The target is an HD domain-containing protein from Corynebacterium: MISPRLAHAISIAAYAHRNQIRKATSIPYICHPYSVMVIAQSCTCDEDVFIAALLHDVLEDAAEEYSEHEMLNDFGPRVVSIVKEVTKDSSLSMWQERADSYLTHLETASHEALIVCLADKTHNLMSMVADYEAVGDALWARFNAGKDRQLWWYSSVWDVLERRLGKDFPGVADYARLLSMFAKA

The starting binder is a 90-residue minibinder: MSKKYKNMVKIGEYISDKTDDFVLILALKEGNKFKYLIVYGNFSNSFSSGYLDGEIELVDDDKLEEALNKLPEELKKKAKEFIKKYKEEQ

The predicted pose of the binder on its target:
């Protein structure tokens, strides 16, 4: 049975993202952070990591619905720290600048932040690979656009995660397999 | 997956280093006529959802200029270059 603390985080994430859908779909956005939390459970037993996974996009996408201050009061400073470590620098406007900054910070990120990052990118790759096979021509065409940038991005993140977590860490090999599937698509 | 898109060939792709605007063009020759799949948008949002954020138009020669006019000027110029080169090679 899930803890009341984790159940509370699920409710907060669902409420905060209630008006978001995943682009090019009709799927409520909450499916993403929930799936990231489920993937993280295969990597660790640390409940703070599960809560950070559920809330990892809230400060970036929904801060008006749920603030950093509320997160601190509800879940403590360790959860807030992990979420902030995986939040992109919104002061940078260009894709490459944000990607380079993220990779730089990932090199020194906490172990917990690396797990959230691994789970987050794994879910994105799973979604793209599955959607390429299942959805119509519109998403297929989008899947091909900028593929070199996306392949570079997910490969670069994987290189850091493999180095920092180790090739035998749960989920690292699965990421590599999904990346290979994405490249072949 | 639509079989019609399996026969289309990528004739060009461009991502602006200044704006992150992007365009991708696929084309197919059917007899004496051409069809184009034009994918365009802004790449800066490609981090957060696992899906690329872009618009897609399937057009023939009759609708091509109308579709290209929707693009930012930089992308329109690149798209016209790709299409011109493709037609010359057919």
């Amino acid at each position: 049975m899930i803890s009341p603390r984790l159940a509370h985080a699920i409710s907060i994430a669902a409420y905060a993202h209630r008006n978001q859908i995943r682009k090019a779909t009709s799927i409520p956005y909450i499916c993403h952070p929930y799936s990231v939390m489920v993937i993280a459970q295969s990597c660790t037993c640390d409940e703070d990591v599960f809560i950070a996974a559920l809330l990892h996009d809230v400060l970036e996408d929904a801060a008006e619905e749920y603030s950093e201050h509320e997160m601190l009061n509800d879940f403590g400073p360790r959860v807030v720290s992990i979420v902030k470590e995986v939040t992109k620098d919104s002061s940078l406007s260009m894709w490459q600048e944000r990607a380079d900054s993220y990779l730089t910070h990932l090199e020194t990120a906490s172990h917990e932040a690396l797990i959230v990052c691994l789970a987050d990118k794994t879910h994105n790759l799973m979604s793209m690979v599955a959607d390429y096979e299942a959805v119509g021509d519109a998403l297929w065409a989008r899947f091909n656009a900028g593929k070199d940038r996306q392949l570079w991005w997910y490969s670069s993140v994987w290189d850091v995660l493999e180095r920092r977590l180790g090739k035998d860490f749960p989920g690292v090999a699965d990421y590599a397999r999904l990346l290979s599937m994405f490249a072949k698509a | 997956m639509s079989k019609k898109y399996k026969n289309m060939v990528k004739i060009g792709e461009y991502i602006s280093d200044k704006t992150d605007d992007f365009v991708l063009i696929l084309a197919l020759k059917e007899g004496n006529k051409f069809k184009y799949l034009i994918v365009y948008g802004n790449f800066s949002n490609s981090f957060s959802s696992g899906y690329l954020d872009g618009e897609i138009e399937l057009v023939d020669d009759d609708k091509l200029e109308e579709a290209l006019n929707k693009l930012p000027e930089e992308l329109k110029k690149k798209a016209k270059e790709f299409i011109k080169k493709y037609k010359e090679e057919q």

The target site is mostly helical. It offers aromatic side chains (Trp95, Trp140, Trp153), several positive charges (Lys23, Lys88, Arg98, Arg142, Arg149) and a loop at Ala145 and Gly146. All structures and binding effects described here are computed predictions, not measurements. Each step mutates the parent sequence, meaning the best design so far.

Step 1 is D20K/F43W. Binder Asp20 pairs with target Arg149 and hydrogen-bonds to the Trp95 backbone, while binder Phe43 lies against target Trp95, Gly146, Arg149 and Gln150. Computed binding goes down sharply, and no reliable pose emerges. Lysine may be repelled by Arg149, or tryptophan may be too bulky.

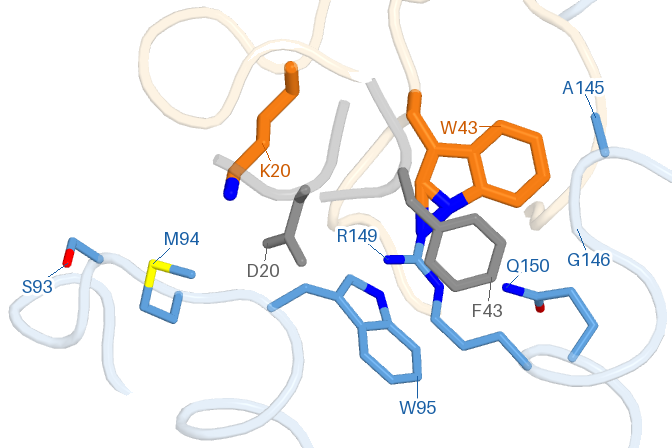
D20K/F43W, with old side chains in gray, new ones in orange, and target residues including Trp95, Arg149 and Gln150 in blue. Only one of the repeated predictions is pictured each time, with dashes for its possible hydrogen bonds; the discussion ignores those that don't recur across predictions.

Step 2, F43E/L52F, changes the same phenylalanine and binder Leu52, which touches target Ala145. The variant is predicted to bind far more weakly and cannot be placed with confidence. Putting a charge where a ring was packed is probably costly, though the larger residue at 52 may contribute.

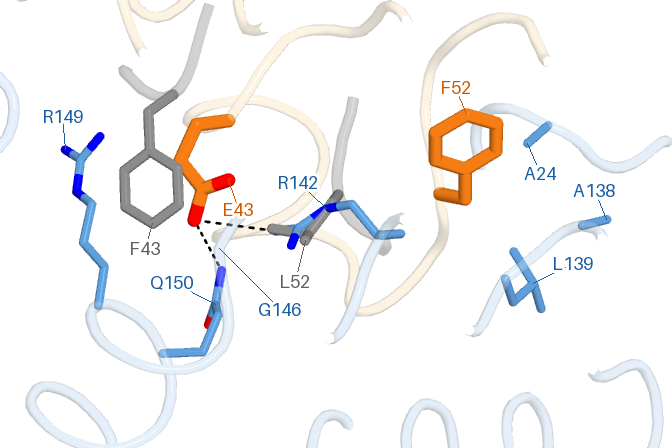
F43E/L52F near target Leu139, Arg142, Arg149 and Gln150.

In step 3, T19I/L37W, binder Thr19 only grazes target Met94, as binder Leu37 does target Trp140 and Ala141. The modelled interface deteriorates severely, leaving no dependable pose. Such faint original contacts do not explain the loss.

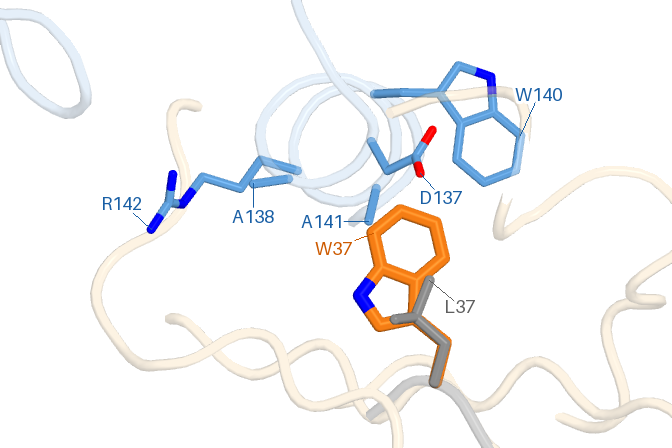
L37W, laid onto the parent's pose, near target Trp140 and Ala141.

Step 4 makes F22R/S44T. Binder Phe22 rests on target Ala145, and the backbone of binder Ser44 hydrogen-bonds to target Arg98. Computed binding falls steeply, and the binder's placement is uncertain. Arginine may be a poor partner for nonpolar Ala145, but its effect cannot be separated from threonine's.

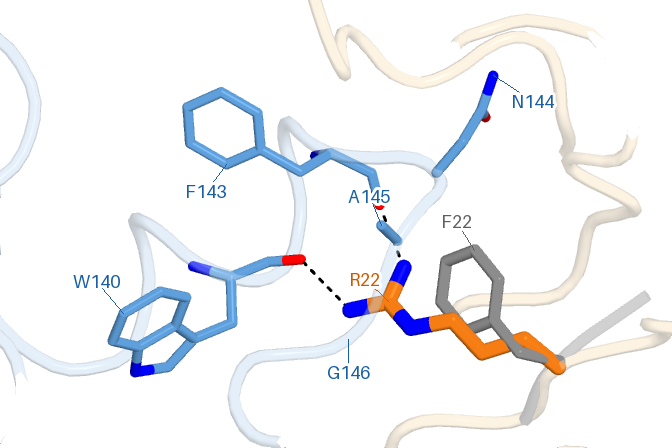
F22R beside target Trp140, Asn144 and Ala145.

Step 5 is N45D/I56E. Binder Asn45 has no lasting target contact, while binder Ile56 lies against target Ala138 and Arg142. This variant is predicted to bind more tightly and becomes the parent sequence. In a shifted pose, binder Glu56 and Asp17 form salt bridges with target Arg142 and Arg149, respectively, and the backbone of binder Asp45 hydrogen-bonds to target Lys23. Binder Phe22 and Leu24 leave target Ala145. Added negative charge plausibly suits this basic site, although neither mutation is tested alone.

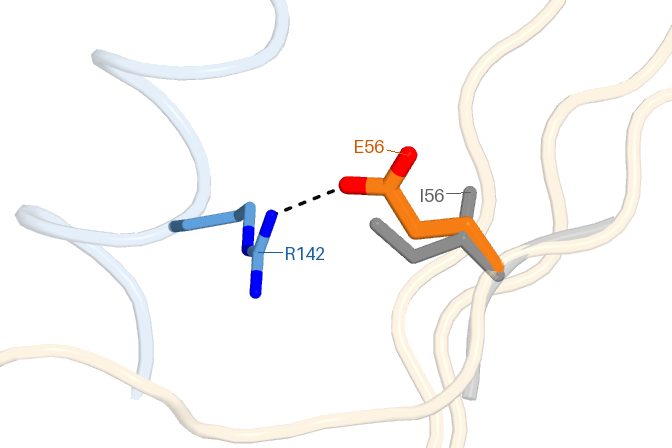
I56E and target Arg142, with the old binder laid onto the new pose.

Step 6 introduces E13D/L24E. Binder Glu13 touches target Ala145 and hydrogen-bonds to the Gly146 backbone; binder Leu24 contacts target Ala141 and Arg142. Computed binding goes down. Asp13 keeps Ala145 but seems too short to reach Gly146. Glu24 gains a hydrogen bond to the Ala145 backbone, which may not repay the cost of partly burying a charge.

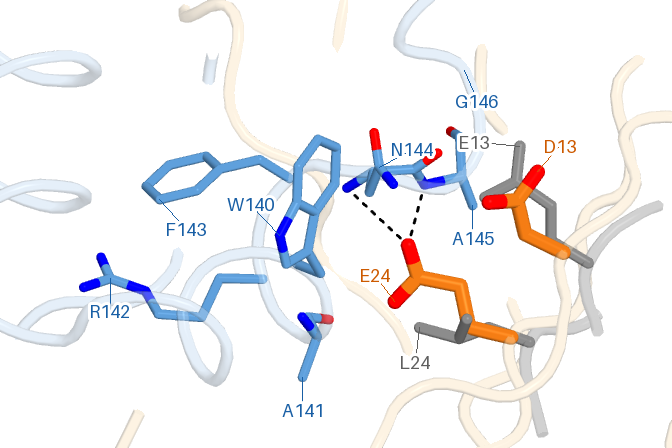
E13D/L24E along target residues Trp140 to Gly146.

In step 7, K3E/S44G, binder Lys3 has no stable target partner, whereas binder Ser44 touches target Trp95 and hydrogen-bonds to Ser93 and Arg98. The modelled interface deteriorates. The pose moves, Glu3 remains unengaged, and Gly44 only brushes Trp95 and Arg98. The lost hydrogen bonds may matter, but either mutation could be responsible.

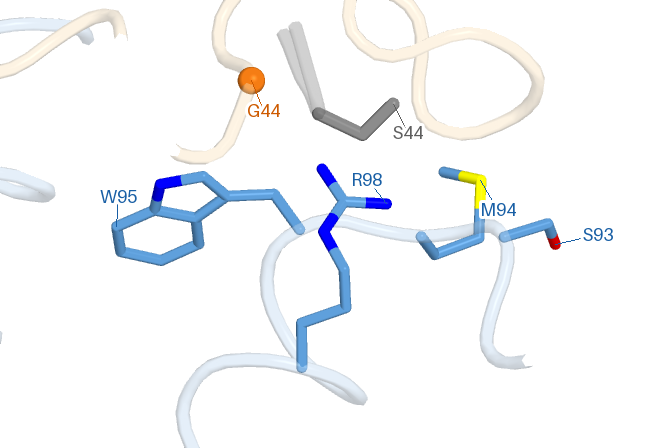
S44G beside target Ser93, Trp95 and Arg98.

Step 8, L26V/S44Y, alters that serine and binder Leu26, which contacts target Ala138 and Ala141. Computed binding is about unchanged, and the parent sequence stays. Val26 meets target Trp140, while Tyr44 leans on target Ser93 and Arg98 and keeps its backbone bond to the latter. Gains and losses elsewhere appear to balance.

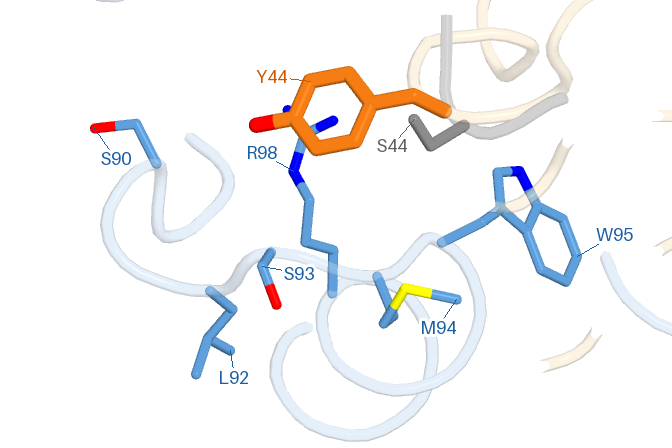
S44Y near target Ser93, Trp95 and Arg98.

Step 9 makes D20P/L52A. Binder Asp20 engages target Met94, Trp95 and Arg149; binder Leu52 now contacts target Arg142 and Ala145, with a backbone hydrogen bond to Arg142. The variant is predicted to bind much more weakly, without a trustworthy pose. Proline cannot form the salt bridge and may distort the strand, while alanine offers less packing surface.

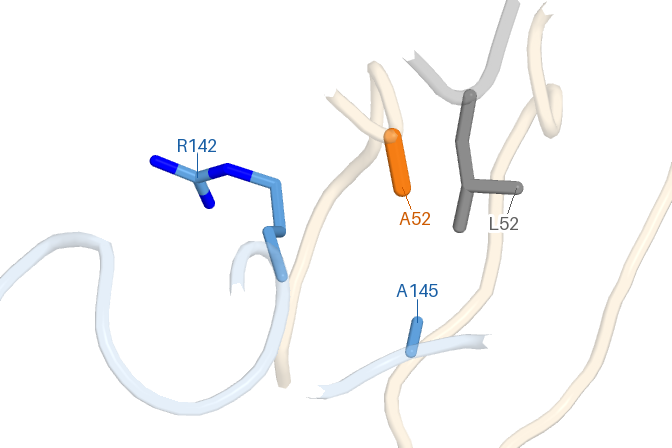
L52A with target Arg142 and Ala145.

Step 10, D45L/L52S, replaces the same leucine and binder Asp45, whose backbone bonds to target Lys23. Computed binding drops greatly, and no convincing complex results. Losing a negative charge near a basic surface, losing leucine's nonpolar packing, or both could account for it.

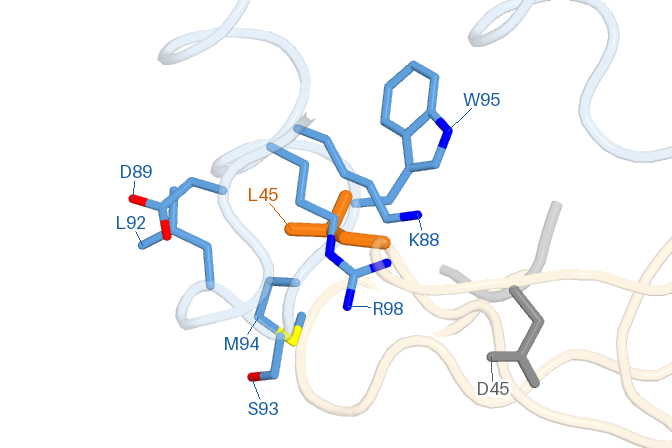
D45L, laid onto the parent's pose, near target Lys88, Trp95 and Arg98.

Step 11 is I15T/F47I. Binder Ile15 rests on target Arg149, and binder Phe47 sits among target Lys88, Trp95, Arg98, Ala99, Tyr102 and Trp153. The modelled interface deteriorates. Thr15 scarcely reaches Arg149, and Ile47 retains packing only with Lys88 and Trp153, despite adding a backbone bond to target Tyr154. Both smaller side chains probably leave space unfilled.

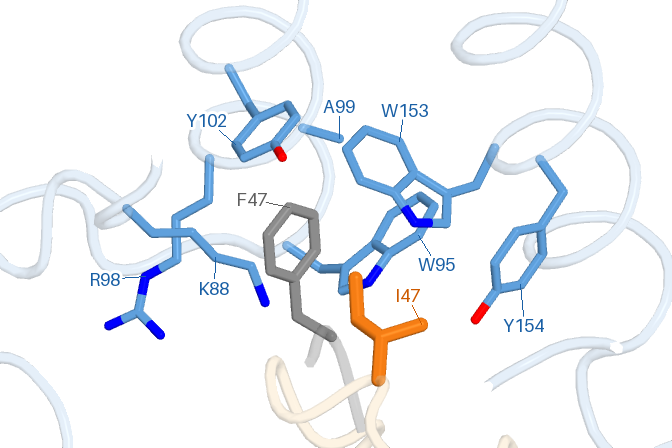
F47I among target Lys88, Trp95, Arg98, Trp153 and Tyr154.

In step 12, L37F/F43L, binder Leu37 skims target Ala138, while binder Phe43 still spans target Trp95, Gly146, Arg149 and Gln150. Computed binding goes down. Phe37 finds no steady partner, and Leu43 keeps only Trp95 and Arg149. Binder Asp17 and Asp20 lose their salt bridges and Glu13 its hydrogen bond, suggesting that the ring at 43 helps organize nearby polar contacts.

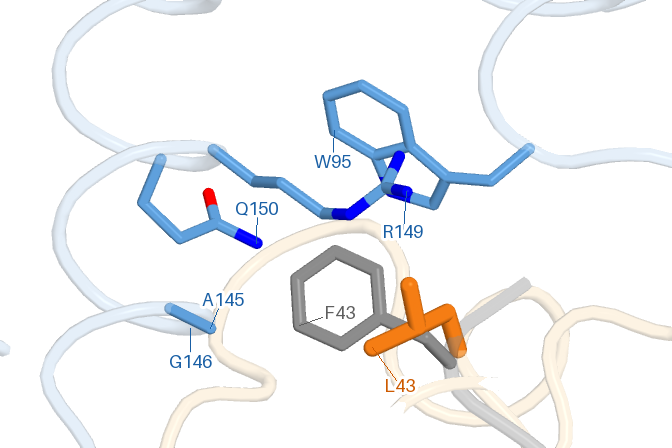
F43L near target Trp95, Gly146, Arg149 and Gln150.

Step 13 introduces M1Y/L24W. Binder Met1 makes no persistent contact, and binder Leu24 touches target Ala141 and Arg142. The variant is predicted to bind more weakly. Tyr1 reaches target Val135 and Phe143, and Trp24 meets target Arg142 and Ala145, but binder Tyr5, Leu26 and Phe43 each give up some packing. The added bulk may displace more useful contacts.

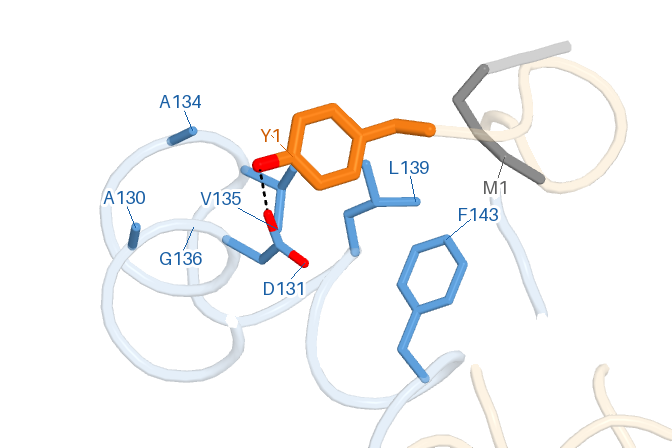
M1Y near target Val135, Leu139 and Phe143.

Step 14 makes D20Q/G50A. Binder Asp20 holds its salt bridge to target Arg149, and the backbone of binder Gly50 bonds to target Gln150. The modelled interface deteriorates. In an altered pose, Gln20 touches target Trp95 and hydrogen-bonds to Arg149, while Ala50 trades Gln150 for packing against target Met128. A neutral amide probably substitutes poorly for the charge, though losing glycine's flexibility could also matter.

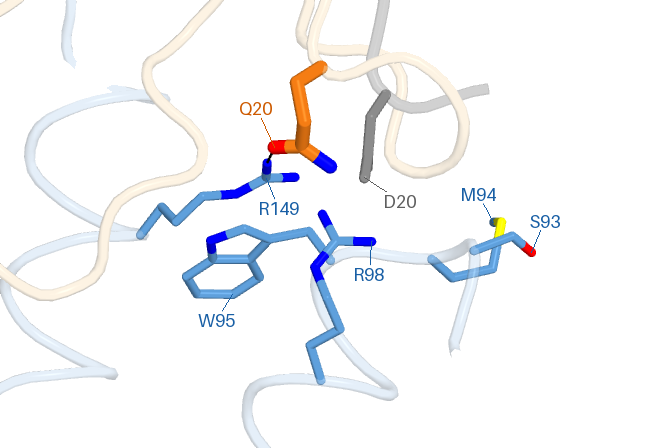
D20Q beside target Met94, Trp95 and Arg149.

Step 15 is F22I/S44G. Binder Phe22 has no consistent contact in the parent sequence, and binder Ser44 engages target Ser93, Trp95 and Arg98. Computed binding goes up, and both mutations are kept. As the pose shifts, binder Ile22 and Leu24 settle on target Ala145, and binder Leu26 on target Trp140. Gly44 retains the backbone bond to target Arg98, which also gains a salt bridge from binder Asp45. Since S44G accompanies a loss in step 7, the benefit probably comes from isoleucine or from the combination.

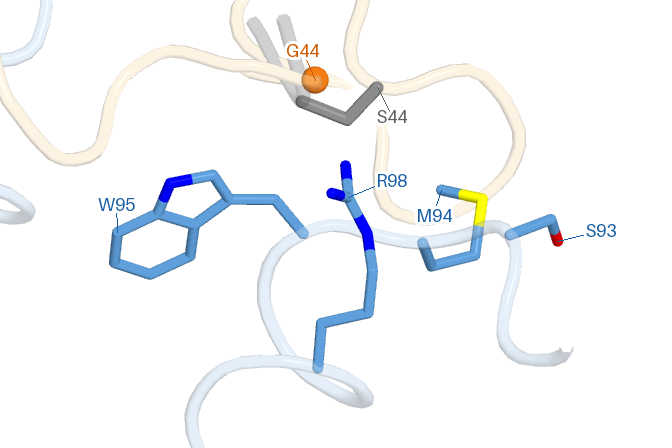
S44G with target Ser93, Met94, Trp95 and Arg98.

The best design overall carries F22I/S44G/N45D/I56E, has a confidently modelled interface, and is predicted to bind far more tightly than the start: MSKKYKNMVKIGEYISDKTDDIVLILALKEGNKFKYLIVYGNFGDSFSSGYLDGEEELVDDDKLEEALNKLPEELKKKAKEFIKKYKEEQ

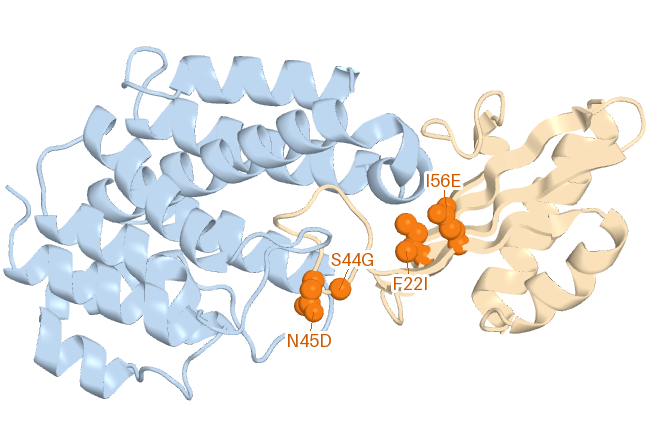
The final complex, with the target in pale blue, the binder in pale orange and side chains that differ from the start as orange spheres.

The predictions favor a binder that combines well-fitted nonpolar side chains with acids facing the target's arginines, although paired mutations leave each assignment tentative. Phenylalanine is preferred at binder positions 43 and 47, around target Trp95. Medium-sized aliphatic residues suit binder positions 22, 24 and 52 against target Ala145, and position 15 against target Arg149. Binder Asp20 and Asp45 pair with target Arg149 and Arg98, while binder Glu13 reaches the target backbone at Gly146. Binder Glu56 arrives with an improvement, but its salt bridge is absent from the final interface. Position 44 appears to accept quite different side chains when its backbone still bonds to Arg98.

The predictions disfavor variants that remove the acid at binder position 20 or 45, shrink 43, 47 or 52, or put charges at 22, 24 or 43. Every variant that introduces tryptophan, at 24, 37 or 43, is also predicted to bind more weakly.